# Designing an antibody Fv against the flagellar secretion chaperone FliS

The target, FliS from Psychromonas: MRRSLQQYKNSSMNNIEQADPHTLVSLIMQHIQGNLAGAKGAIERKEIENRNTMLTRVIGLIGELQNSLDMEKGGEISTNLYDLYAYMIRRVNQATRHNDAEPLTEVLKLITEIKSGWDGIPLDIRQQYNR

The starting Fv, with heavy and light chains each numbered sequentially: VH: EVQLQQSGPELVKPGASVKISCKASGYTFRGYVMNWVKQSPEKSLEWIGEMDPFTDKATYNQNFKAKATLTVDQSSSTAYMQLKSLTSEDSAVYYCARLTDYIYNIITLGFDVWGTGTTVTVSS VL: DIQMTQSPASLSASVGATVTITCRTSENIIGYLAWYQQRQGKSPQLLVYAADKLADGVPSRFSGSGSGTQYSLKINSLQSEDVARYYCQHTLFSPFTFGGGTQLEIK

Backbone model:
């Protein structure tokens, strides 16, 4: 069971109990995007503690996406996404070590592309894989 | 046991290049960022840069950007630093040093394992 | 770059004494500070990270403290094996500059 996804579901919204797992993953990706954008602003203003708060959230949320992958059923696609999520976490860490927004711009582009593909999955296919 | 074994001392002429190796053992090489540090004869320490073997990306101290090139060979768990256009001011002991890696903690904590050191002497 | 001013440059003390080495920073580094020990002819070793956390295997007679722009390494009950050069380093963001070092000797 995905403890962090369950914690997100339990703490975030009044109507979250209606959200299916596909919608919950999409909301996680949306939160990643928002915290990356906020962290880029914090880097520009040298607000180190705010940056750290937002990027710690990003790392945790990417970790949840990584832990949601079905490596046995997903084959090469799940392996490639796992590696891409690991790369993204490393780039976020690099942004903090250098107070540099460029790695966050890259991660934002990557998560946006991943979310576009996720949100484009037809409903009948979503229900086949959502368990 | 975690170890960083560096290549032996180098005696080189001005204008030459040198490539220092740092072979890692006892841990997963790809999982940790490698750093390089210069120690002058006056014992001052300067951070040269980092190389993340996972992303294959290096970041340099601006003062060393024209001097140093950092690379890795994953198959041999070895980090390299090439120093070019050597002058007497480049005579120093050079260390590789592993960054303490907390993948879920974005705080840079320091260098927990240091290499054996490589003395570079640039003769006139 | 964040400048690190370490003091004293050298210090001599008797076995059993308590000594303190100070590191001042040109900017608030919010506790992002490490301390290293380098014995003669050896590589540096991490003593303290995050200003006040002891690295694994470091004797409890070592302690770090400080905040903002001023940090200290304290050695209680000084022992002969503590003869070394000590460095502070900020770890806030690159370049990760070092203090000038403090040479500790036994009287």
């Amino acid at each position: 069971m995905r403890r962090s996804l369950q914690q997100y579901k339990n703490s975030s919204m009044n109507n979250i109990e209606q959200a299916d797992p596909h919608t919950l993953v999409s909301l996680i990706m949306q939160h990643i995007q928002g915290n990356l954008a906020g962290a880029k602003g914090a880097i520009e203003r040298k607000e180190i503690e705010n940056r750290n708060t937002m990027l710690t959230r990003v790392i945790g949320l990417i970790g949840e996406l990584q832990n949601s992958l079905d490596m046995e059923k997903g084959g090469e696609i799940s392996t490639n996404l796992y590696d891409l999520y690991a790369y993204m976490i490393r780039r976020v860490n690099q942004a903090t070590r250098h107070n540099d927004a460029e790695p966050l711009t890259e991660v934002l582009k990557l998560i946006t592309e991943i979310k576009s593909g996720w949100d484009g999955i037809p409903l009948d296919i979503r229900q086949q894989y959502n368990r | 046991e975690v170890q960083l074994q560096q290549s032996g001392p180098e005696l080189v002429k001005p204008g030459a290049s040198v490539k220092i190796s740092c072979k890692a053992s006892g841990y997963t090489f790809r999982g940790y960022v490698m750093n390089w540090v210069k120690q002058s004869p006056e014992k001052s320490l300067e951070w040269i840069g980092e190389m993340d073997p996972f992303t294959d990306k290096a970041t340099y101290n601006q003062n060393f950007k024209a001097k140093a090139t950092l690379t890795v060979d994953q198959s041999s768990s070895t980090a390299y630093m090439q120093l070019k256009s050597l002058t007497s001011e480049d005579s120093a002991v050079y260390y590789c040093a592993r960054l303490t890696d907390y993948i879920y903690n974005i705080i840079t904590l320091g260098f927990d394992v240091w290499g054996t050191g490589t003395t570079v002497t640039v003769s006139s | 770059d964040i400048q690190m001013t370490q003091s004293p440059a050298s210090l001599s003390a008797s076995v059993g004494a308590t000594v303190t080495i100070t590191c001042r920073t040109s900017e608030n580094i919010i506790g992002y500070l490490a301390w290293y020990q380098q014995r003669q002819g050896k590589s540096p070793q991490l003593l303290v990270y995050a200003a006040d956390k002891l690295a694994d295997g470091v004797p409890s007679r070592f302690s770090g403290s400080g905040s903002g722009t001023q940090y200290s390494l304290k050695i209680n009950s000084l022992q002969s094996e503590d003869v070394a050069r000590y460095y502070c380093q900020h770890t806030l963001f690159s370049p990760f500059t070092f203090g000038g070092g403090t040479q500790l000797e036994i009287k």

All structures and binding outcomes here come from computational prediction, and none is an experimental measurement.

## Heavy-chain loops and light CDR-L3

The first candidate, heavy V33→Q in CDR-H1, ranks far lower than the starting design, which remains the reference. Valine only grazes target R97, and glutamine makes similarly marginal contact with target Q94 and R97. The pose shifts, however, and heavy I106 loses its backbone hydrogen bond to target T96. A longer, polar side chain may fit poorly here and disturb the neighboring loops.

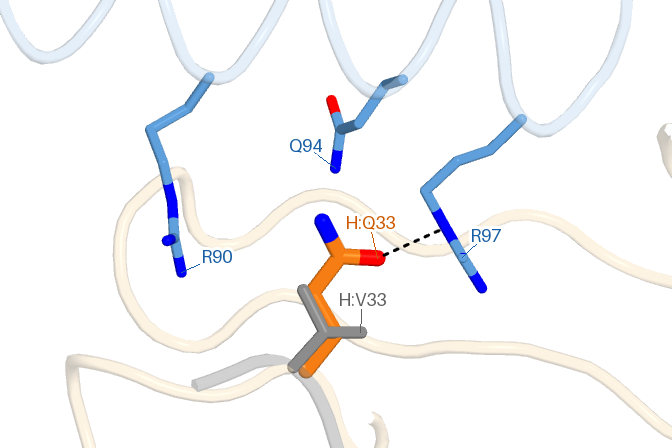
Heavy V33→Q near target R90, Q94 and R97, with the old side chain gray, the new one orange and target residues blue. The close-ups each come from a single predicted structure, whose polar contacts are dashed; the discussion ignores those that don't recur across predictions.

Heavy I106→L, in CDR-H3, leaves predicted affinity essentially unchanged, and the reference stands. Isoleucine lies against target N52, L55, I59 and T96, with a backbone hydrogen bond to T96. Leucine retains only the packing with N52 and T96. The patch seems to tolerate either hydrophobic isomer, although the contacts do not explain why the losses cost so little.

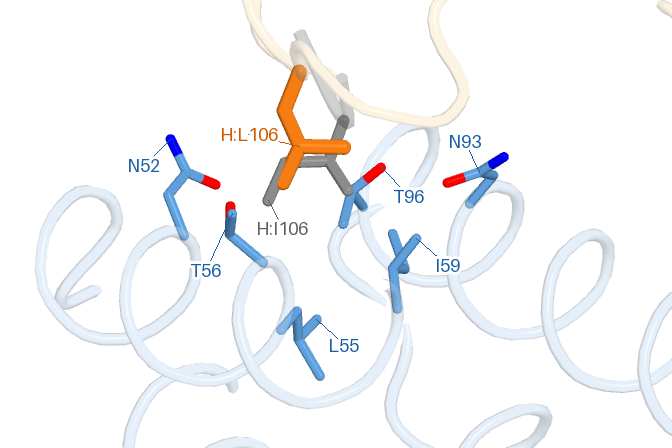
Heavy I106→L with target N52, L55, T56, I59, N93 and T96.

Heavy F54→L + light F93→N is computed to be favorable and becomes the reference. In CDR-H2, leucine keeps the phenylalanine's contacts with target Y87 and R90 but gives up A86. In CDR-L3, asparagine exchanges packing against target I48, H98 and N99 for a hydrogen bond to R51, a natural partner for its amide oxygen. Heavy D52 and T55 gain hydrogen bonds to target Q94, while heavy I106 loses its backbone bond to T96. The added polar pairing may underlie the gain, but neither mutation can be credited separately.

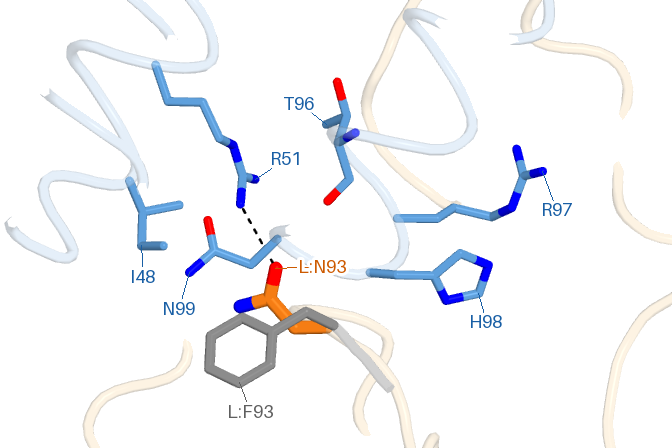
Light F93→N among target I48, R51, T96, R97, H98 and N99.

## Around target R97 and H98

With heavy E50→Q + light S94→Y, predicted affinity is much lower, and the pair is discarded. The CDR-H2 glutamate forms a salt bridge with target R97, while the CDR-L3 serine bonds to that arginine backbone to backbone. Both also hydrogen-bond to and rest against target H98. The candidate adopts a different pose, in which neither new residue holds a stable contact. Removing the charge, crowding the site with a ring, or both could be responsible.

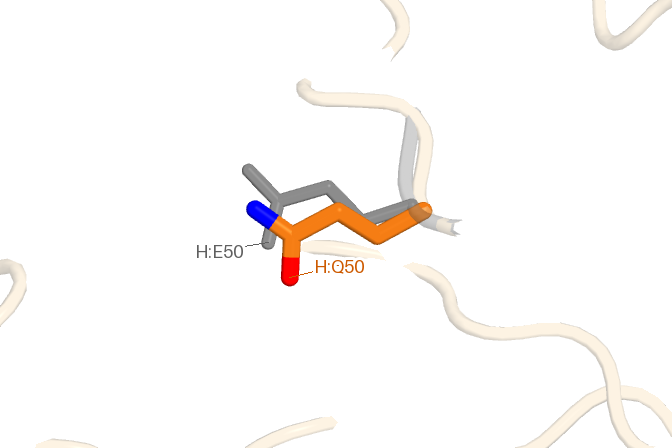
Heavy E50→Q, with the old binder superposed on the new pose and no target residue near enough to draw.

Heavy V33→S + heavy I106→L comes out far behind in the prediction, so the reference is kept. Valine brushes target R90 and R97, and serine only R97. Leucine adds target L55 and T56 to the isoleucine's contacts with N52, I59 and T96, and heavy D52 now packs against target R90 and Q94. These extra contacts do not account for the decline. Since heavy I106→L was neutral on the starting design, suspicion falls on the serine or on the combination.

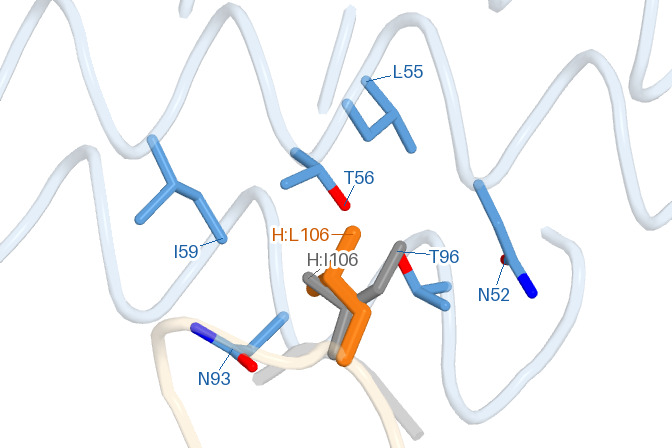
Heavy I106→L in this double mutant, beside target N52, L55, T56, I59, N93 and T96.

The candidate carrying heavy L109→W ranks higher and is adopted as the reference. This CDR-H3 leucine has no persistent contact with the target, whereas tryptophan just reaches target R97. An indole ring is a good neighbor for arginine, but so light a touch is an incomplete explanation, and the ring may also brace the loop.

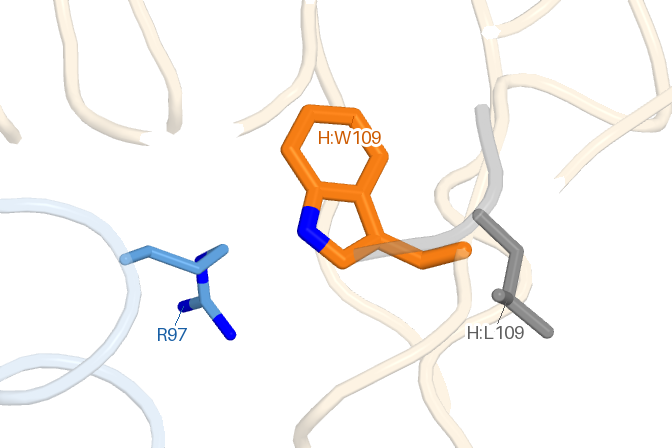
Heavy L109→W next to target R97.

## The light-chain face and its heavy-chain neighbors

Light I30→V, in CDR-L1, is computed to be unfavorable and is not retained. Isoleucine packs against target I48 and E49, while valine, one carbon shorter, merely skims E49. Light L92 picks up contact with target I48, evidently without compensating. The longer hydrophobic side chain is probably needed to cover this patch.

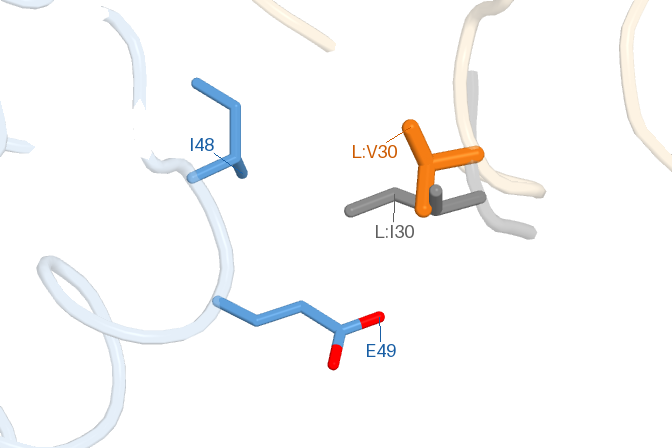
Light I30→V opposite target I48 and E49.

Heavy D101→F + light L92→M comes out about level in the prediction, leaving the reference in place. The CDR-H3 aspartate's salt bridge to target R97 disappears, and phenylalanine finds no lasting partner. In CDR-L3, methionine settles against target I48, replacing leucine's faint contacts with I48, R51, T96 and R97. Either this salt bridge contributes little or the firmer hydrophobic contact offsets its loss.

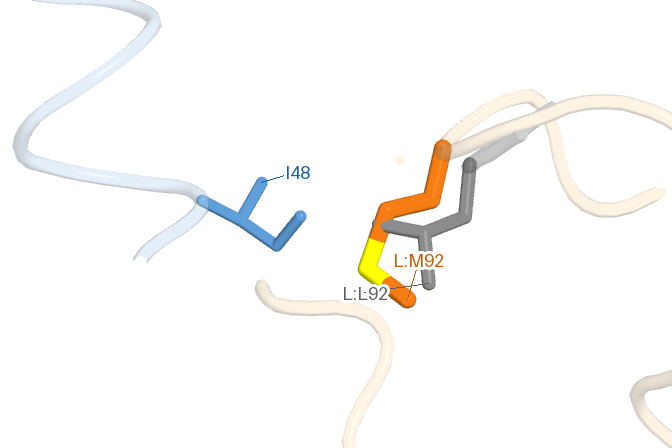
Light L92→M beside target I48.

For light S94→I + light F96→Y, both in CDR-L3, predicted affinity is far lower, and neither mutation is kept. Isoleucine preserves the backbone bond to target R97 and the packing with H98, but lacks the serine's hydrogen bond to H98. Phenylalanine lies against both target residues, whereas tyrosine hardly reaches R97. The damage spreads: heavy W47 loses target H98, heavy L99 loses target R97, and light N93 loses its bond to target R51. This suggests a closely fitted site with little room for added bulk, though the two mutations' shares are unknown.

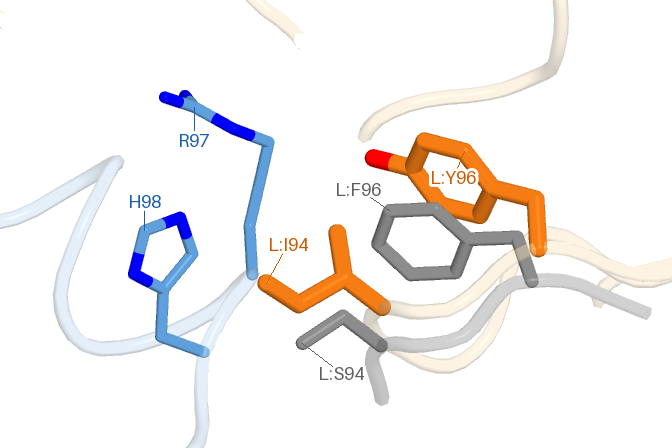
Light S94→I + light F96→Y at target R97 and H98.

Heavy E50→P ranks much lower, and the reference is unchanged. The salt bridge to target R97 and the hydrogen bond and packing with H98 all vanish, and the Fv takes a different pose. Proline may also distort the backbone. Still, both candidates lacking this glutamate lose the pose, which points to its carboxylate as an anchor.

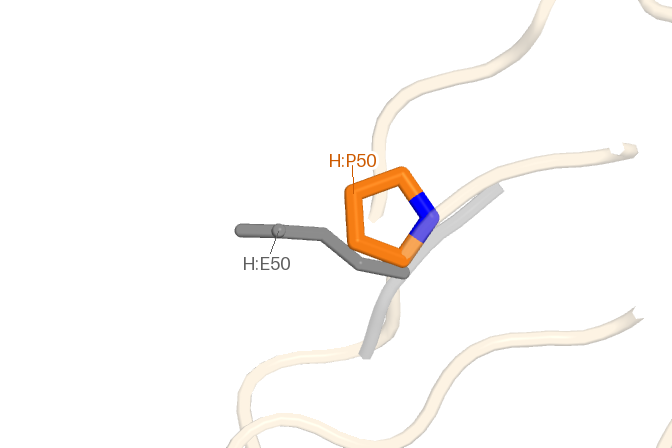
Heavy E50→P, with the old binder overlaid on the new pose and no target residue within drawing range.

Light N93→T ranks about the same as the reference, which keeps its asparagine. Threonine gives up the hydrogen bond to target R51 and only brushes R97, H98 and N99. Meanwhile, heavy Y102 gains packing and a hydrogen bond with target R97. The R51 bond thus appears dispensable, or at least replaceable.

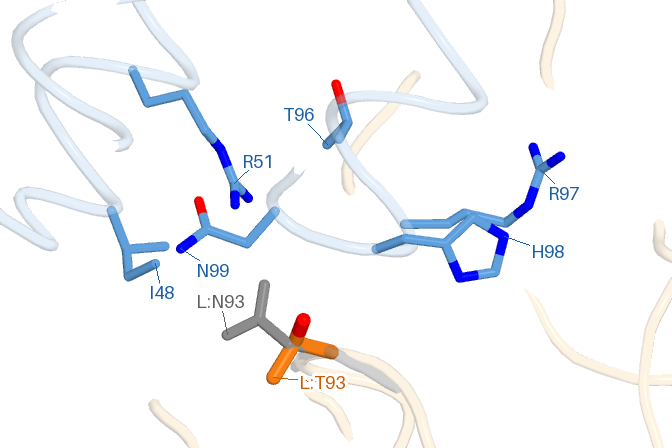
Light N93→T amid target I48, R51, T96, R97, H98 and N99.

## CDR-H1 and CDR-H2 along the target helix

Heavy R30→I + heavy L54→Y is computed to be strongly unfavorable and is set aside. Heavy position 30 keeps its hydrogen bond to target R90, which uses the backbone. Tyrosine retains leucine's packing with target Y87 and R90, loses A86 and hydrogen-bonds to the backbone of D83. Heavy T55 loses target R91, while heavy Y102 gains target N93 and light L92 gains target I48. These exchanges do not readily explain so large a drop, which could stem from either mutation.

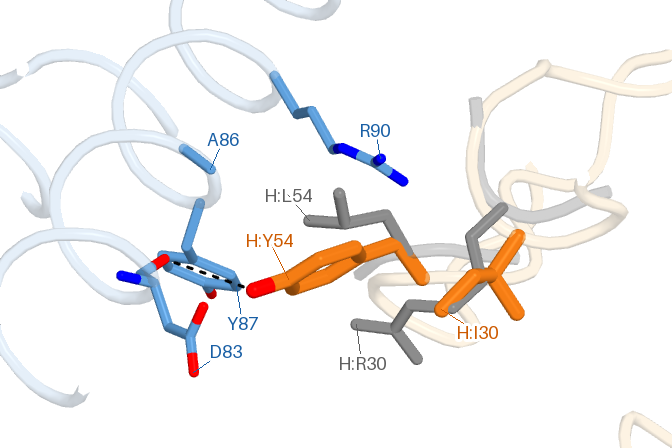
Heavy R30→I + heavy L54→Y with target D83, A86, Y87 and R90.

Heavy V33→S, now on its own, comes out behind in the prediction and is not carried forward. Both side chains make only glancing contact with target R90 and R97, so the contacts offer no explanation. With glutamine and serine both disfavored, the compact, nonpolar valine may serve to support the surrounding loops.

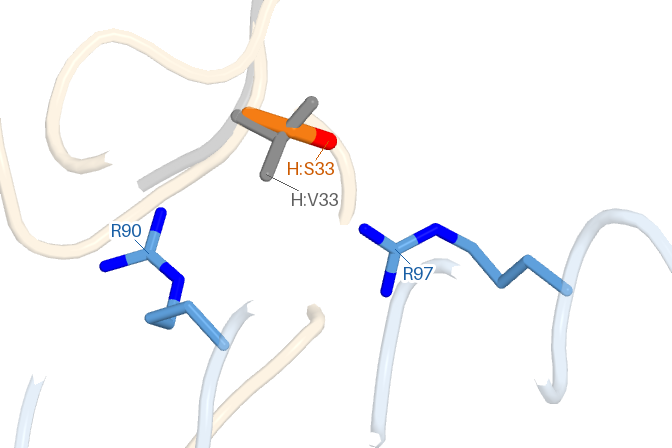
Heavy V33→S near target R90 and R97.

Heavy Y32→H + heavy T59→V gives higher predicted affinity and becomes the reference. In CDR-H1, histidine grazes target R90 just as tyrosine does. In CDR-H2, valine replaces threonine's hydroxyl with a methyl group, keeping the contact with target H98 and adding packing against Q94. A nonpolar surface may suit this spot, but the pairing leaves the source of the gain open.

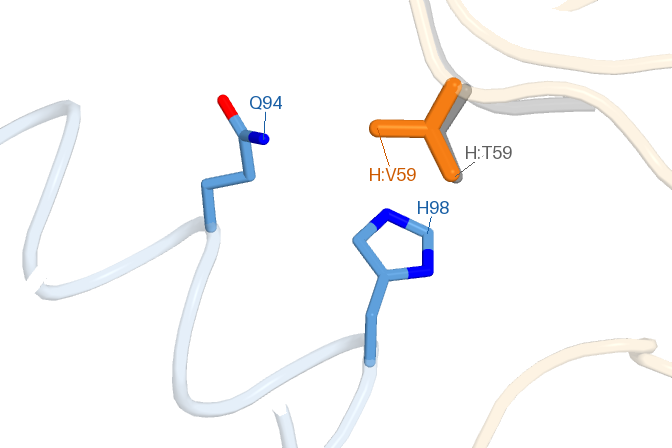
Heavy T59→V against target Q94 and H98.

## What FliS asks of a binder

This last candidate is the best overall and ranks far higher than the start, with a confidently predicted interface. It carries heavy Y32→H + F54→L + T59→V + L109→W and light F93→N.

Its sequence: VH: EVQLQQSGPELVKPGASVKISCKASGYTFRGHVMNWVKQSPEKSLEWIGEMDPLTDKAVYNQNFKAKATLTVDQSSSTAYMQLKSLTSEDSAVYYCARLTDYIYNIITWGFDVWGTGTTVTVSS VL: DIQMTQSPASLSASVGATVTITCRTSENIIGYLAWYQQRQGKSPQLLVYAADKLADGVPSRFSGSGSGTQYSLKINSLQSEDVARYYCQHTLNSPFTFGGGTQLEIK

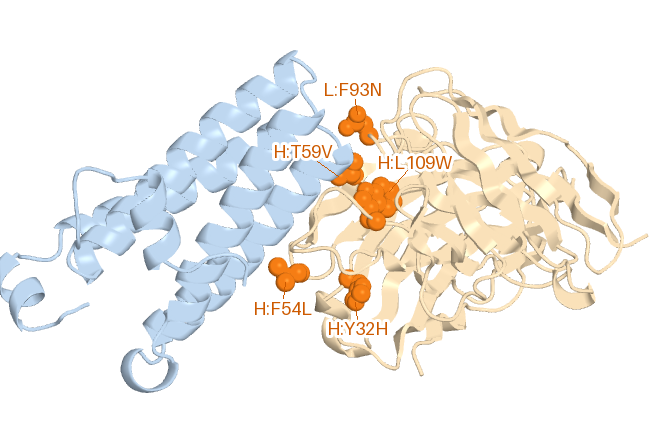
The final complex, with the target pale blue, the binder pale orange and side chains that differ from the start as orange spheres.

The predictions favor a close fit around target R97 and H98. That means a carboxylate at heavy 50 and, on the evidence of paired mutations, a small hydrogen-bonding serine at light 94 and phenylalanine at light 96. Heavy W47, L99 and Y102 line the same site, and tryptophan is preferred to leucine at heavy 109.

On either side, the favored design supplies mostly hydrophobic contacts. Light I30 covers target I48, and heavy I106 meets target N52, L55, I59 and T96, where leucine is tolerated as a single change. Heavy L54 lies on target A86, Y87 and R90, and heavy V59 on target Q94 and H98. Light 93 accepts either asparagine or threonine.

The predictions argue against removing the heavy 50 glutamate, adding bulk to the light 94 and 96 pair, shortening light I30, combining isoleucine at heavy 30 with tyrosine at heavy 54, or putting a polar residue in place of heavy V33, however little that valine touches the target.